# Fitting a minibinder to a PadR family regulator

This site asks one small protein to match several kinds of chemistry at once: aromatic rings, exposed backbone groups, and a loop that sets acidic and basic side chains close together. The target is a PadR family transcriptional regulator from the Bacteroidota/Chlorobiota group, and the binder is an 82-residue helical minibinder.

Target sequence: MISKNLTAATTRPIILSILKQGSSYGYLIIKKIKEMSGGRMEFSDGMLYPVLHRLEKDGLIQSNWTVSDDTRPRKYYEITEAGKQALIEEKEQWQQVHAVLEKLWNVKPSTS

Starting binder: MSKEIKEILEILRKLIERVKELGDEDGYDFLWNFYMEVLESGEISEKALKAMVKMYEWLKDEDPEAAEIFEEFFEVYERLKQ

A model of the two together, with the target as the first chain:
Amino acid sequence: MISKNLTAATTRPIILSILKQGSSYGYLIIKKIKEMSGGRMEFSDGMLYPVLHRLEKDGLIQSNWTVSDDTRPRKYYEITEAGKQALIEEKEQWQQVHAVLEKLWNVKPSTS
Amino acid sequence: MSKEIKEILEILRKLIERVKELGDEDGYDFLWNFYMEVLESGEISEKALKAMVKMYEWLKDEDPEAAEIFEEFFEVYERLKQ
């Protein structure tokens, strides 16, 4: 299981990345994260929905309620242009952190 | 936050827990989004209310306990509207 702190730190880029692939809704986002991580990362309901609301408040995603006779009502989210720009910056930052860690993990005491 | 809005938030938490017990993934997602909208805005929009009425229509014949909780919601909502 991935730690609570690391899960919380990655929630924003993960949600934006999923929504860049297409509009989605909260429950499907939870399922996609669980499937992609092989069950090692699970977003609690108390974590996901507040973050979705905050992302919308910040203008990074937007939503609309759907109401029809053929399906249950649902709130869909889609990424905005501001959200796409924010995702680029988030991805670059995570890549930088990964590069530093990878260098440190590959250091050999007798040859470095 | 009004007394009625606080009561509505409590009722929504009961509904969320009930649909979780039922394994109703769509109902769970709907109620969480509804809860967050009410919590953050302190209001219930016309579109959100129409969605709630439709969700009630979908669930009322599937689970009597959920139906009762929905009806509590509508009773408190009527007081909010005066």

All structures and outcomes here are computed predictions, and none comes from a laboratory measurement. Every mutation is made in the binder, on the running best, which is initially the starting design.

## 1. Positions 25 and 58

Binder Glu25 hydrogen-bonds to target Tyr27, and binder Trp58 lies against the target loop at Asp70, Thr71 and Arg72. What follows from changing glutamate 25 to proline and tryptophan 58 to tyrosine?

The pair is predicted to be neutral and is not kept. Pro25 touches target Tyr27 without the hydrogen bond, while Tyr58 bonds to the backbone of target Thr71 and trades contact with Asp70 for Pro73. The two effects could be small or could cancel.

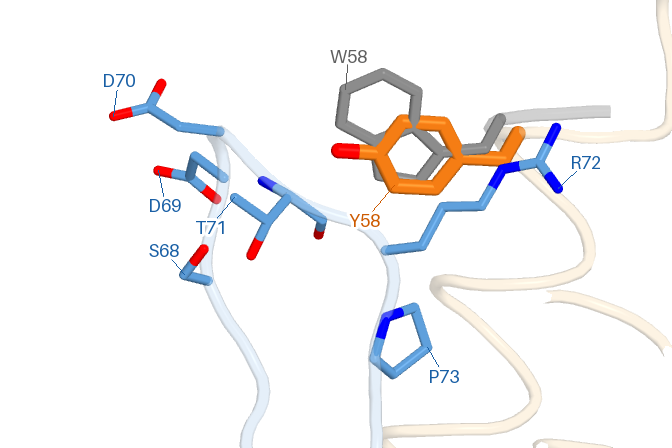
Tryptophan 58 to tyrosine beside target Asp70 through Pro73, with the old side chain gray, the new one orange and target residues blue. Throughout, dashed lines are the polar contacts of just the one model drawn; the description keeps to bonds found in a majority of the models.

## 2. Positions 27 and 32

Binder Gly27 grazes target Arg72, and binder Trp32 covers target Asp45, Gly46 and Tyr49. How does the design fare with glycine 27 to aspartate and tryptophan 32 to threonine?

It comes out level in the prediction, so the running best stands. Asp27 forms a salt bridge to target Arg72 as binder Asp24 loses its own, and Thr32 reaches only target Tyr49. One charge pair seems simply to replace another, though the contacts do not explain why the reduced packing is tolerated.

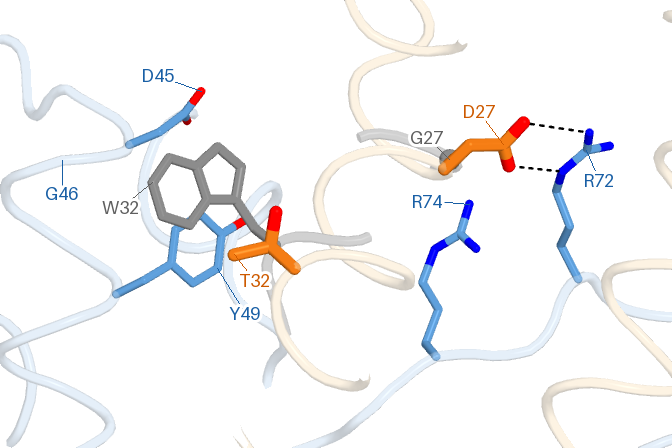
Tryptophan 32 to threonine and glycine 27 to aspartate, with target Asp45, Tyr49 and Arg72.

## 3. Positions 30 and 54

Binder Phe30 rests on target Trp65 and Pro73. Binder Lys54 touches target Val67 and Pro73 and pairs with Asp69. What do phenylalanine 30 to tryptophan and lysine 54 to arginine do?

Together they are computed to be unfavorable, and the binder can no longer be placed reliably. Both side chains grow, so crowding near target Pro73 is plausible, but neither mutation can be singled out.

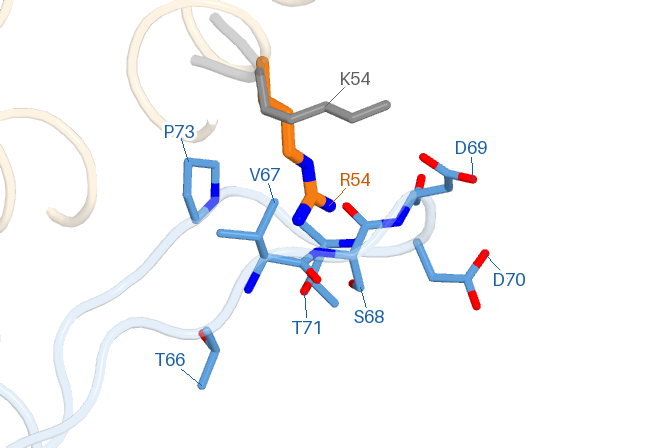
Lysine 54 to arginine, laid onto the earlier pose, near target Val67, Asp69 and Pro73.

## 4. Position 20

Lys20, in the binder's first helix, forms a salt bridge with target Asp45. What is the effect of lysine 20 to arginine?

The mutation is predicted to be neutral and is left behind. Arg20 finds no consistent partner on the target, which suggests that the original salt bridge contributes little.

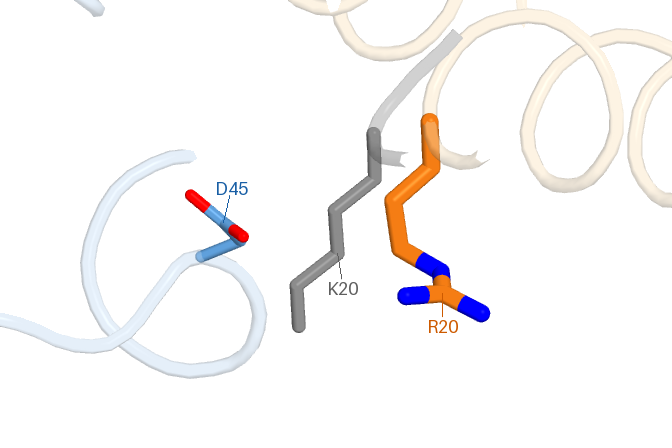
Lysine 20 to arginine, with target Asp45.

## 5. Position 36

Met36, in the binder's second helix, lies across target Tyr49, Pro50 and His53. Where does methionine 36 to threonine leave the design?

It finishes about even in the prediction, and methionine stays. The shorter threonine loses target Pro50 but still meets Tyr49 and His53, so touching those two rings may be enough.

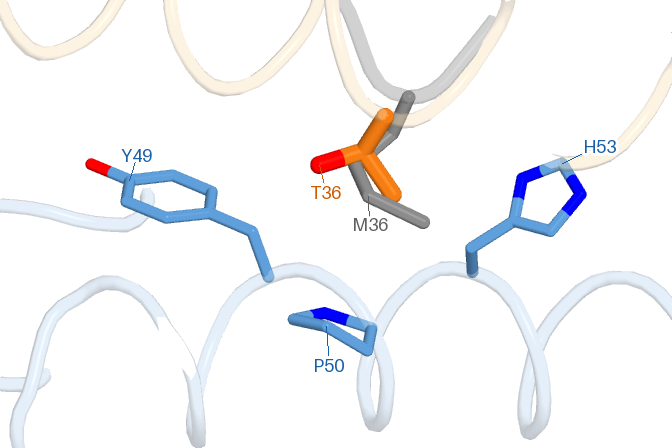
Methionine 36 to threonine, with target Tyr49, Pro50 and His53.

## 6. Position 58

Trp58, in the binder's third helix, leans on target Asp70, Thr71 and Arg72. What happens with tryptophan 58 to lysine?

This is predicted to be strongly deleterious, leaving no trustworthy model of the complex. A flexible chain probably cannot replace the broad ring against this loop, and its positive charge may be unwelcome beside target Arg72.

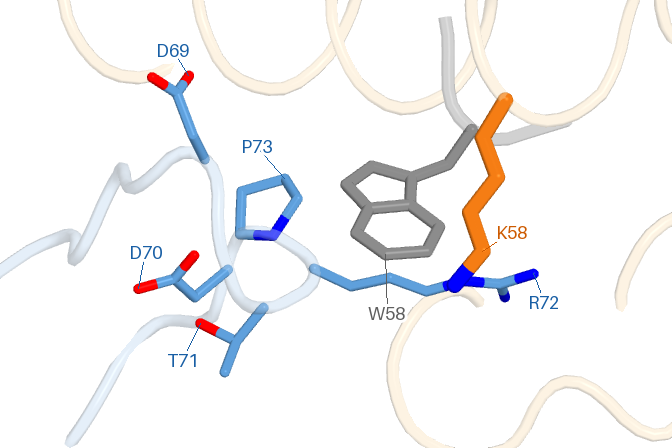
Tryptophan 58 to lysine, laid onto the earlier pose, beside target Asp70, Thr71 and Arg72.

## 7. Positions 37 and 55

Binder Glu37 hydrogen-bonds to target Trp65 and pairs with Lys75, while binder Met55 touches target Arg72 and Pro73. How do glutamate 37 to lysine and methionine 55 to isoleucine fare?

The design comes out far behind in the prediction, with its position on the target uncertain. Reversing the charge next to target Lys75 is a likely cause, although the branched isoleucine may also contribute.

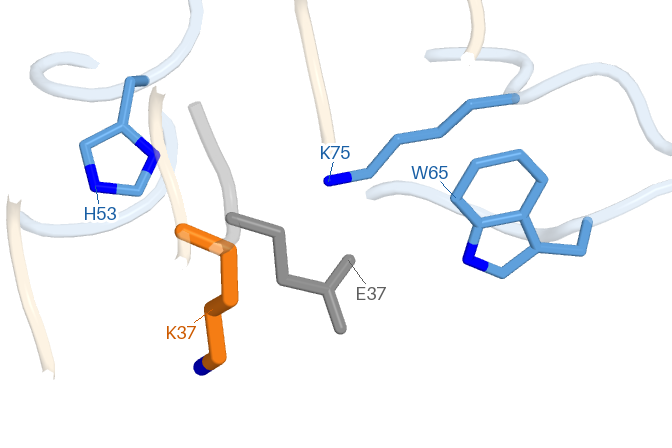
Glutamate 37 to lysine, with target His53, Trp65 and Lys75.

## 8. Positions 29 and 34

Binder Asp29 hydrogen-bonds to the target backbone at Gly26 and Tyr27, and also to Tyr49. Binder Phe34 just brushes target Trp65. What comes of aspartate 29 to histidine with phenylalanine 34 to tryptophan?

The pair is computed to be highly unfavorable, and no dependable arrangement emerges. A small carboxylate suits backbone NH groups, and histidine probably cannot reproduce that network. The added bulk at position 34 could share the blame.

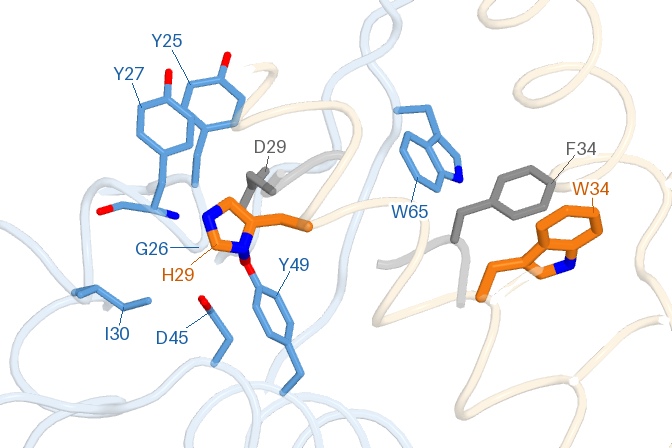
Aspartate 29 to histidine and phenylalanine 34 to tryptophan, with target Gly26, Tyr27, Tyr49 and Trp65.

## 9. Position 26

Binder Asp26 forms a salt bridge with target Arg74. What does aspartate 26 to glutamate do?

It is predicted to be beneficial, and this design becomes the running best. Glu26 keeps the bridge and also lies against target Tyr27, although binder Met55 loses touch with target Arg72. The extra methylene probably lets one side chain serve both a charged partner and an aromatic one.

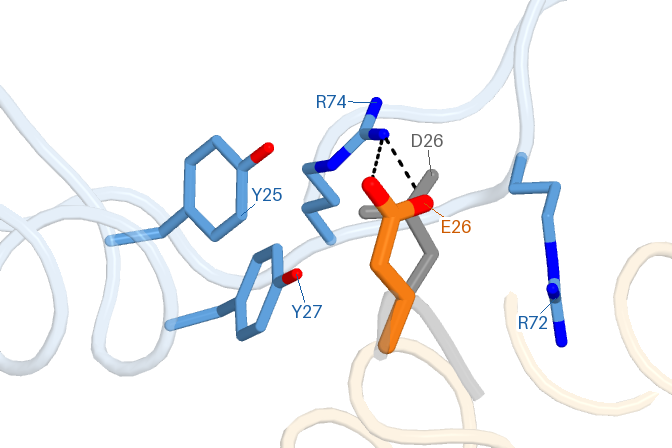
Aspartate 26 to glutamate, with target Tyr25, Tyr27 and Arg74.

## 10. Positions 27 and 54

Binder Gly27 scarcely reaches target Arg72, while binder Lys54 pairs with target Asp69 and touches Pro73. What results from glycine 27 to aspartate and lysine 54 to threonine?

The prediction puts this design far behind and cannot settle on a placement. Asp27 is tolerated in design 2, so suspicion falls on the loss of the lysine and its salt bridge, though neither design isolates a mutation.

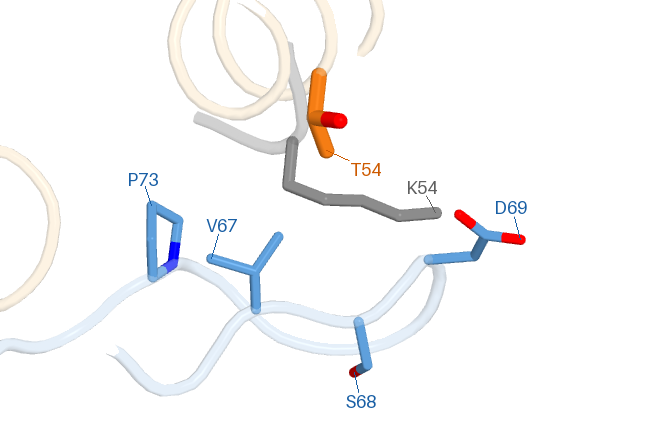
Lysine 54 to threonine, with target Val67, Asp69 and Pro73.

## 11. Positions 37 and 47

Binder Glu37 and Lys47 both touch target Trp65, and the glutamate also hydrogen-bonds to it and pairs with target Lys75. What about glutamate 37 to methionine with lysine 47 to arginine?

The combination is predicted to be severely deleterious, and its contacts are too uncertain to read. Methionine can replace neither polar interaction well. Together with design 7, this points to a need for the carboxylate, although each carries a second mutation.

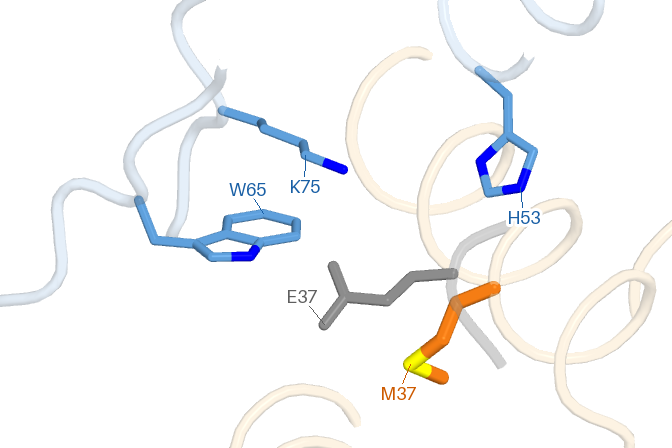
Glutamate 37 to methionine, with target His53, Trp65 and Lys75.

## 12. Position 58

In the running best, Trp58 rests on target Thr71 and Arg72 and hydrogen-bonds to the Thr71 backbone. How does tryptophan 58 to tyrosine fare alone?

It is computed to be unfavorable. Tyr58 adds a backbone hydrogen bond at target Arg72 and contact with Pro73, while binder Trp32 loses target Asp45. The contacts give no clear explanation, but the larger ring may be worth more than an added hydrogen bond.

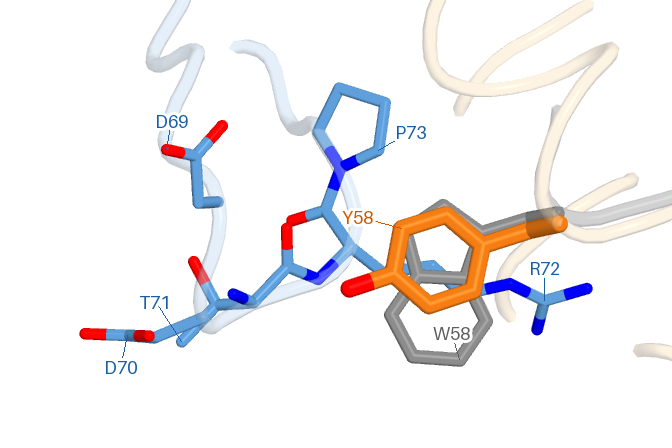
Tryptophan 58 to tyrosine, with target Thr71, Arg72 and Pro73.

## 13. Position 34

Binder Phe34 now sits against target Trp65. What is the effect of phenylalanine 34 to isoleucine?

The design comes out behind in the prediction. Ile34 still touches target Trp65, but binder Glu37 and Ala48 stop packing against that ring, even as binder Met55 and Trp58 gain loop contacts. Phenylalanine may help shape the surface that receives the target tryptophan.

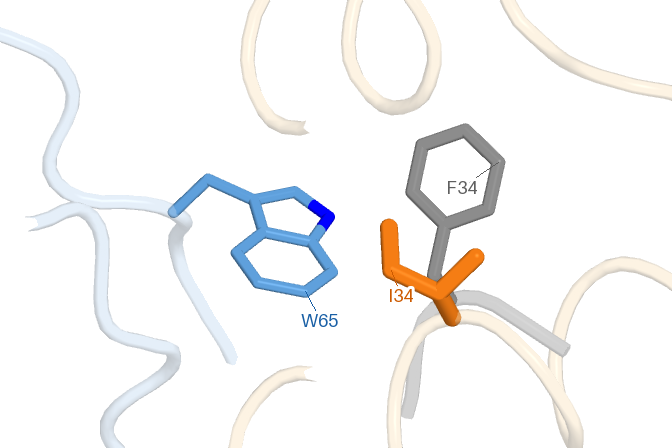
Phenylalanine 34 to isoleucine, with target Trp65.

## 14. Positions 55 and 58

Binder Met55 touches target Pro73, and binder Trp58 covers target Thr71 and Arg72. What follows from methionine 55 to tyrosine and tryptophan 58 to glutamate?

They are computed to be strongly unfavorable. Tyr55 meets target Arg72 instead of Pro73, Glu58 forms a salt bridge to the same arginine, and binder Phe34 and Ala48 lose target Trp65. A charge pair seems a poor substitute for the ring's packing, though the tyrosine may also disturb the fit.

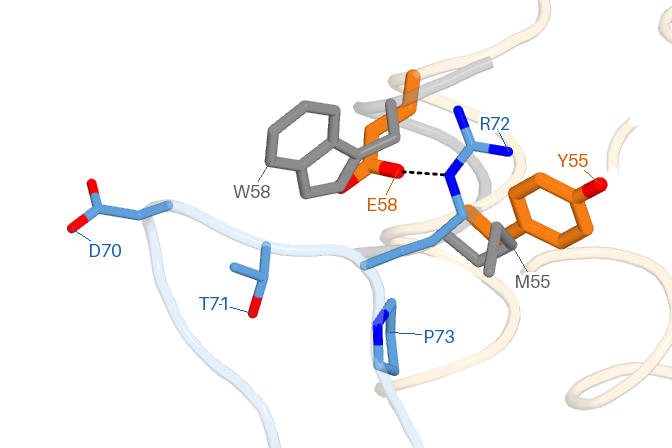
Tryptophan 58 to glutamate and methionine 55 to tyrosine, with target Thr71, Arg72 and Pro73.

## 15. Positions 25 and 28

Binder Glu25 touches and hydrogen-bonds to target Tyr27, and binder Tyr28 does likewise with target Asp45. How do glutamate 25 to proline and tyrosine 28 to isoleucine fare?

This design comes out far ahead in the prediction and becomes the running best. Both hydrogen bonds disappear: Pro25 simply rests on target Tyr27, and Ile28 hardly reaches target Asp45. Elsewhere, binder Glu26 gains contact with target Tyr25, and binder Trp58 with target Asp70.

Proline often suits the start of a helix and may steady the binder's second helix here. Isoleucine may spare target Asp45 the cost of shedding water. Neither mutation is tested alone, so the credit belongs to the pair.

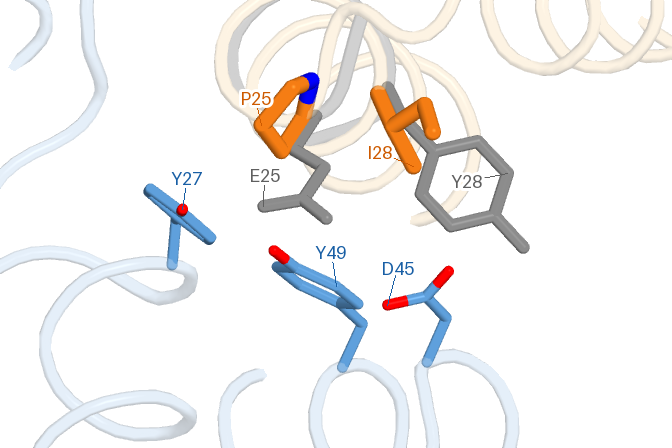
Glutamate 25 to proline and tyrosine 28 to isoleucine, with target Tyr27, Asp45 and Tyr49.

## 16. Position 58

Binder Trp58 now spans target Asp70, Thr71 and Arg72, with a hydrogen bond to the Thr71 backbone. What does tryptophan 58 to tyrosine do in this setting?

It is predicted to be deleterious, so tryptophan stays. Tyr58 hydrogen-bonds to the backbone of all three target residues, but such bonds compete with water and may not repay the smaller ring. In hindsight, Pro25 may offset a similar cost in design 1.

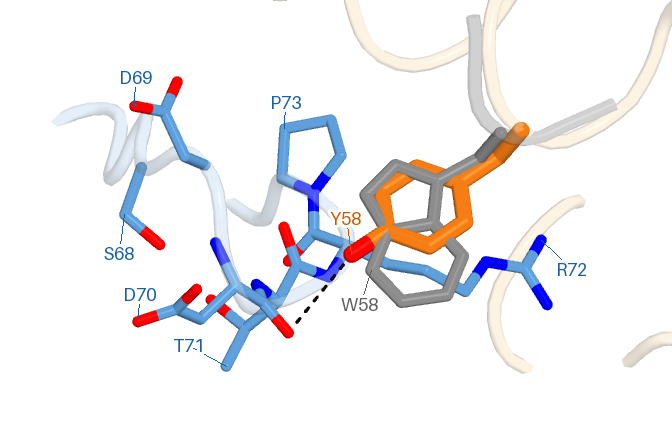
Tryptophan 58 to tyrosine, with target Asp70, Thr71, Arg72 and Pro73.

## What this target wants from a binder

The overall best is design 15, which carries glutamate 25 to proline, aspartate 26 to glutamate and tyrosine 28 to isoleucine. It comes out far ahead of the start in the prediction, with a confidently modelled interface.

Final binder: MSKEIKEILEILRKLIERVKELGDPEGIDFLWNFYMEVLESGEISEKALKAMVKMYEWLKDEDPEAAEIFEEFFEVYERLKQ

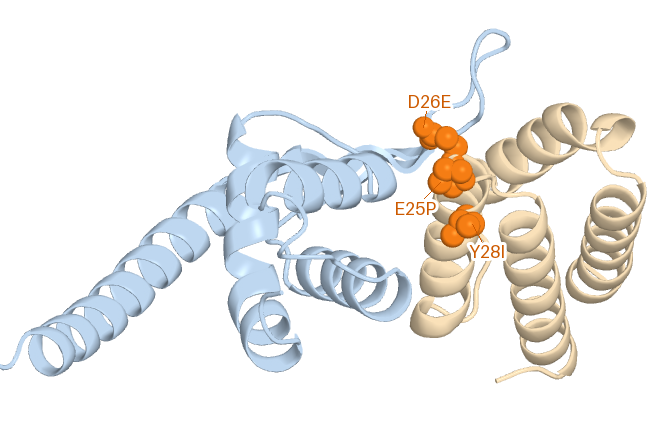
The whole final complex, with the target pale blue, the binder pale orange and side chains that differ from the start as orange spheres.

At the start of the binder's second helix, the predictions favor Pro25 and Ile28 together, and a glutamate at 26 that reaches both target Arg74 and the nearby tyrosines. They also appear to favor acids at 29, for the target backbone at Gly26 and Tyr27, and at 37, for target Trp65 and Lys75, although that evidence comes from paired mutations. Binder Phe30 and Phe34 supply rings against target Trp65. Binder Asn33, never varied, hydrogen-bonds to target Tyr77.

On the third helix, the predictions favor a broad tryptophan at 58 against the target loop, and probably lysine at 54 opposite target Asp69. Binder positions 20 and 36 tolerate the substitutions tried, as do 27 and 32 when changed together.

The predictions argue against replacing binder Trp58 or Phe34 and, less directly, against removing the acids at 29 and 37 or disturbing the residues around target Pro73. An added hydrogen bond or salt bridge is no assurance of better predicted binding, especially when it costs a well-fitted ring.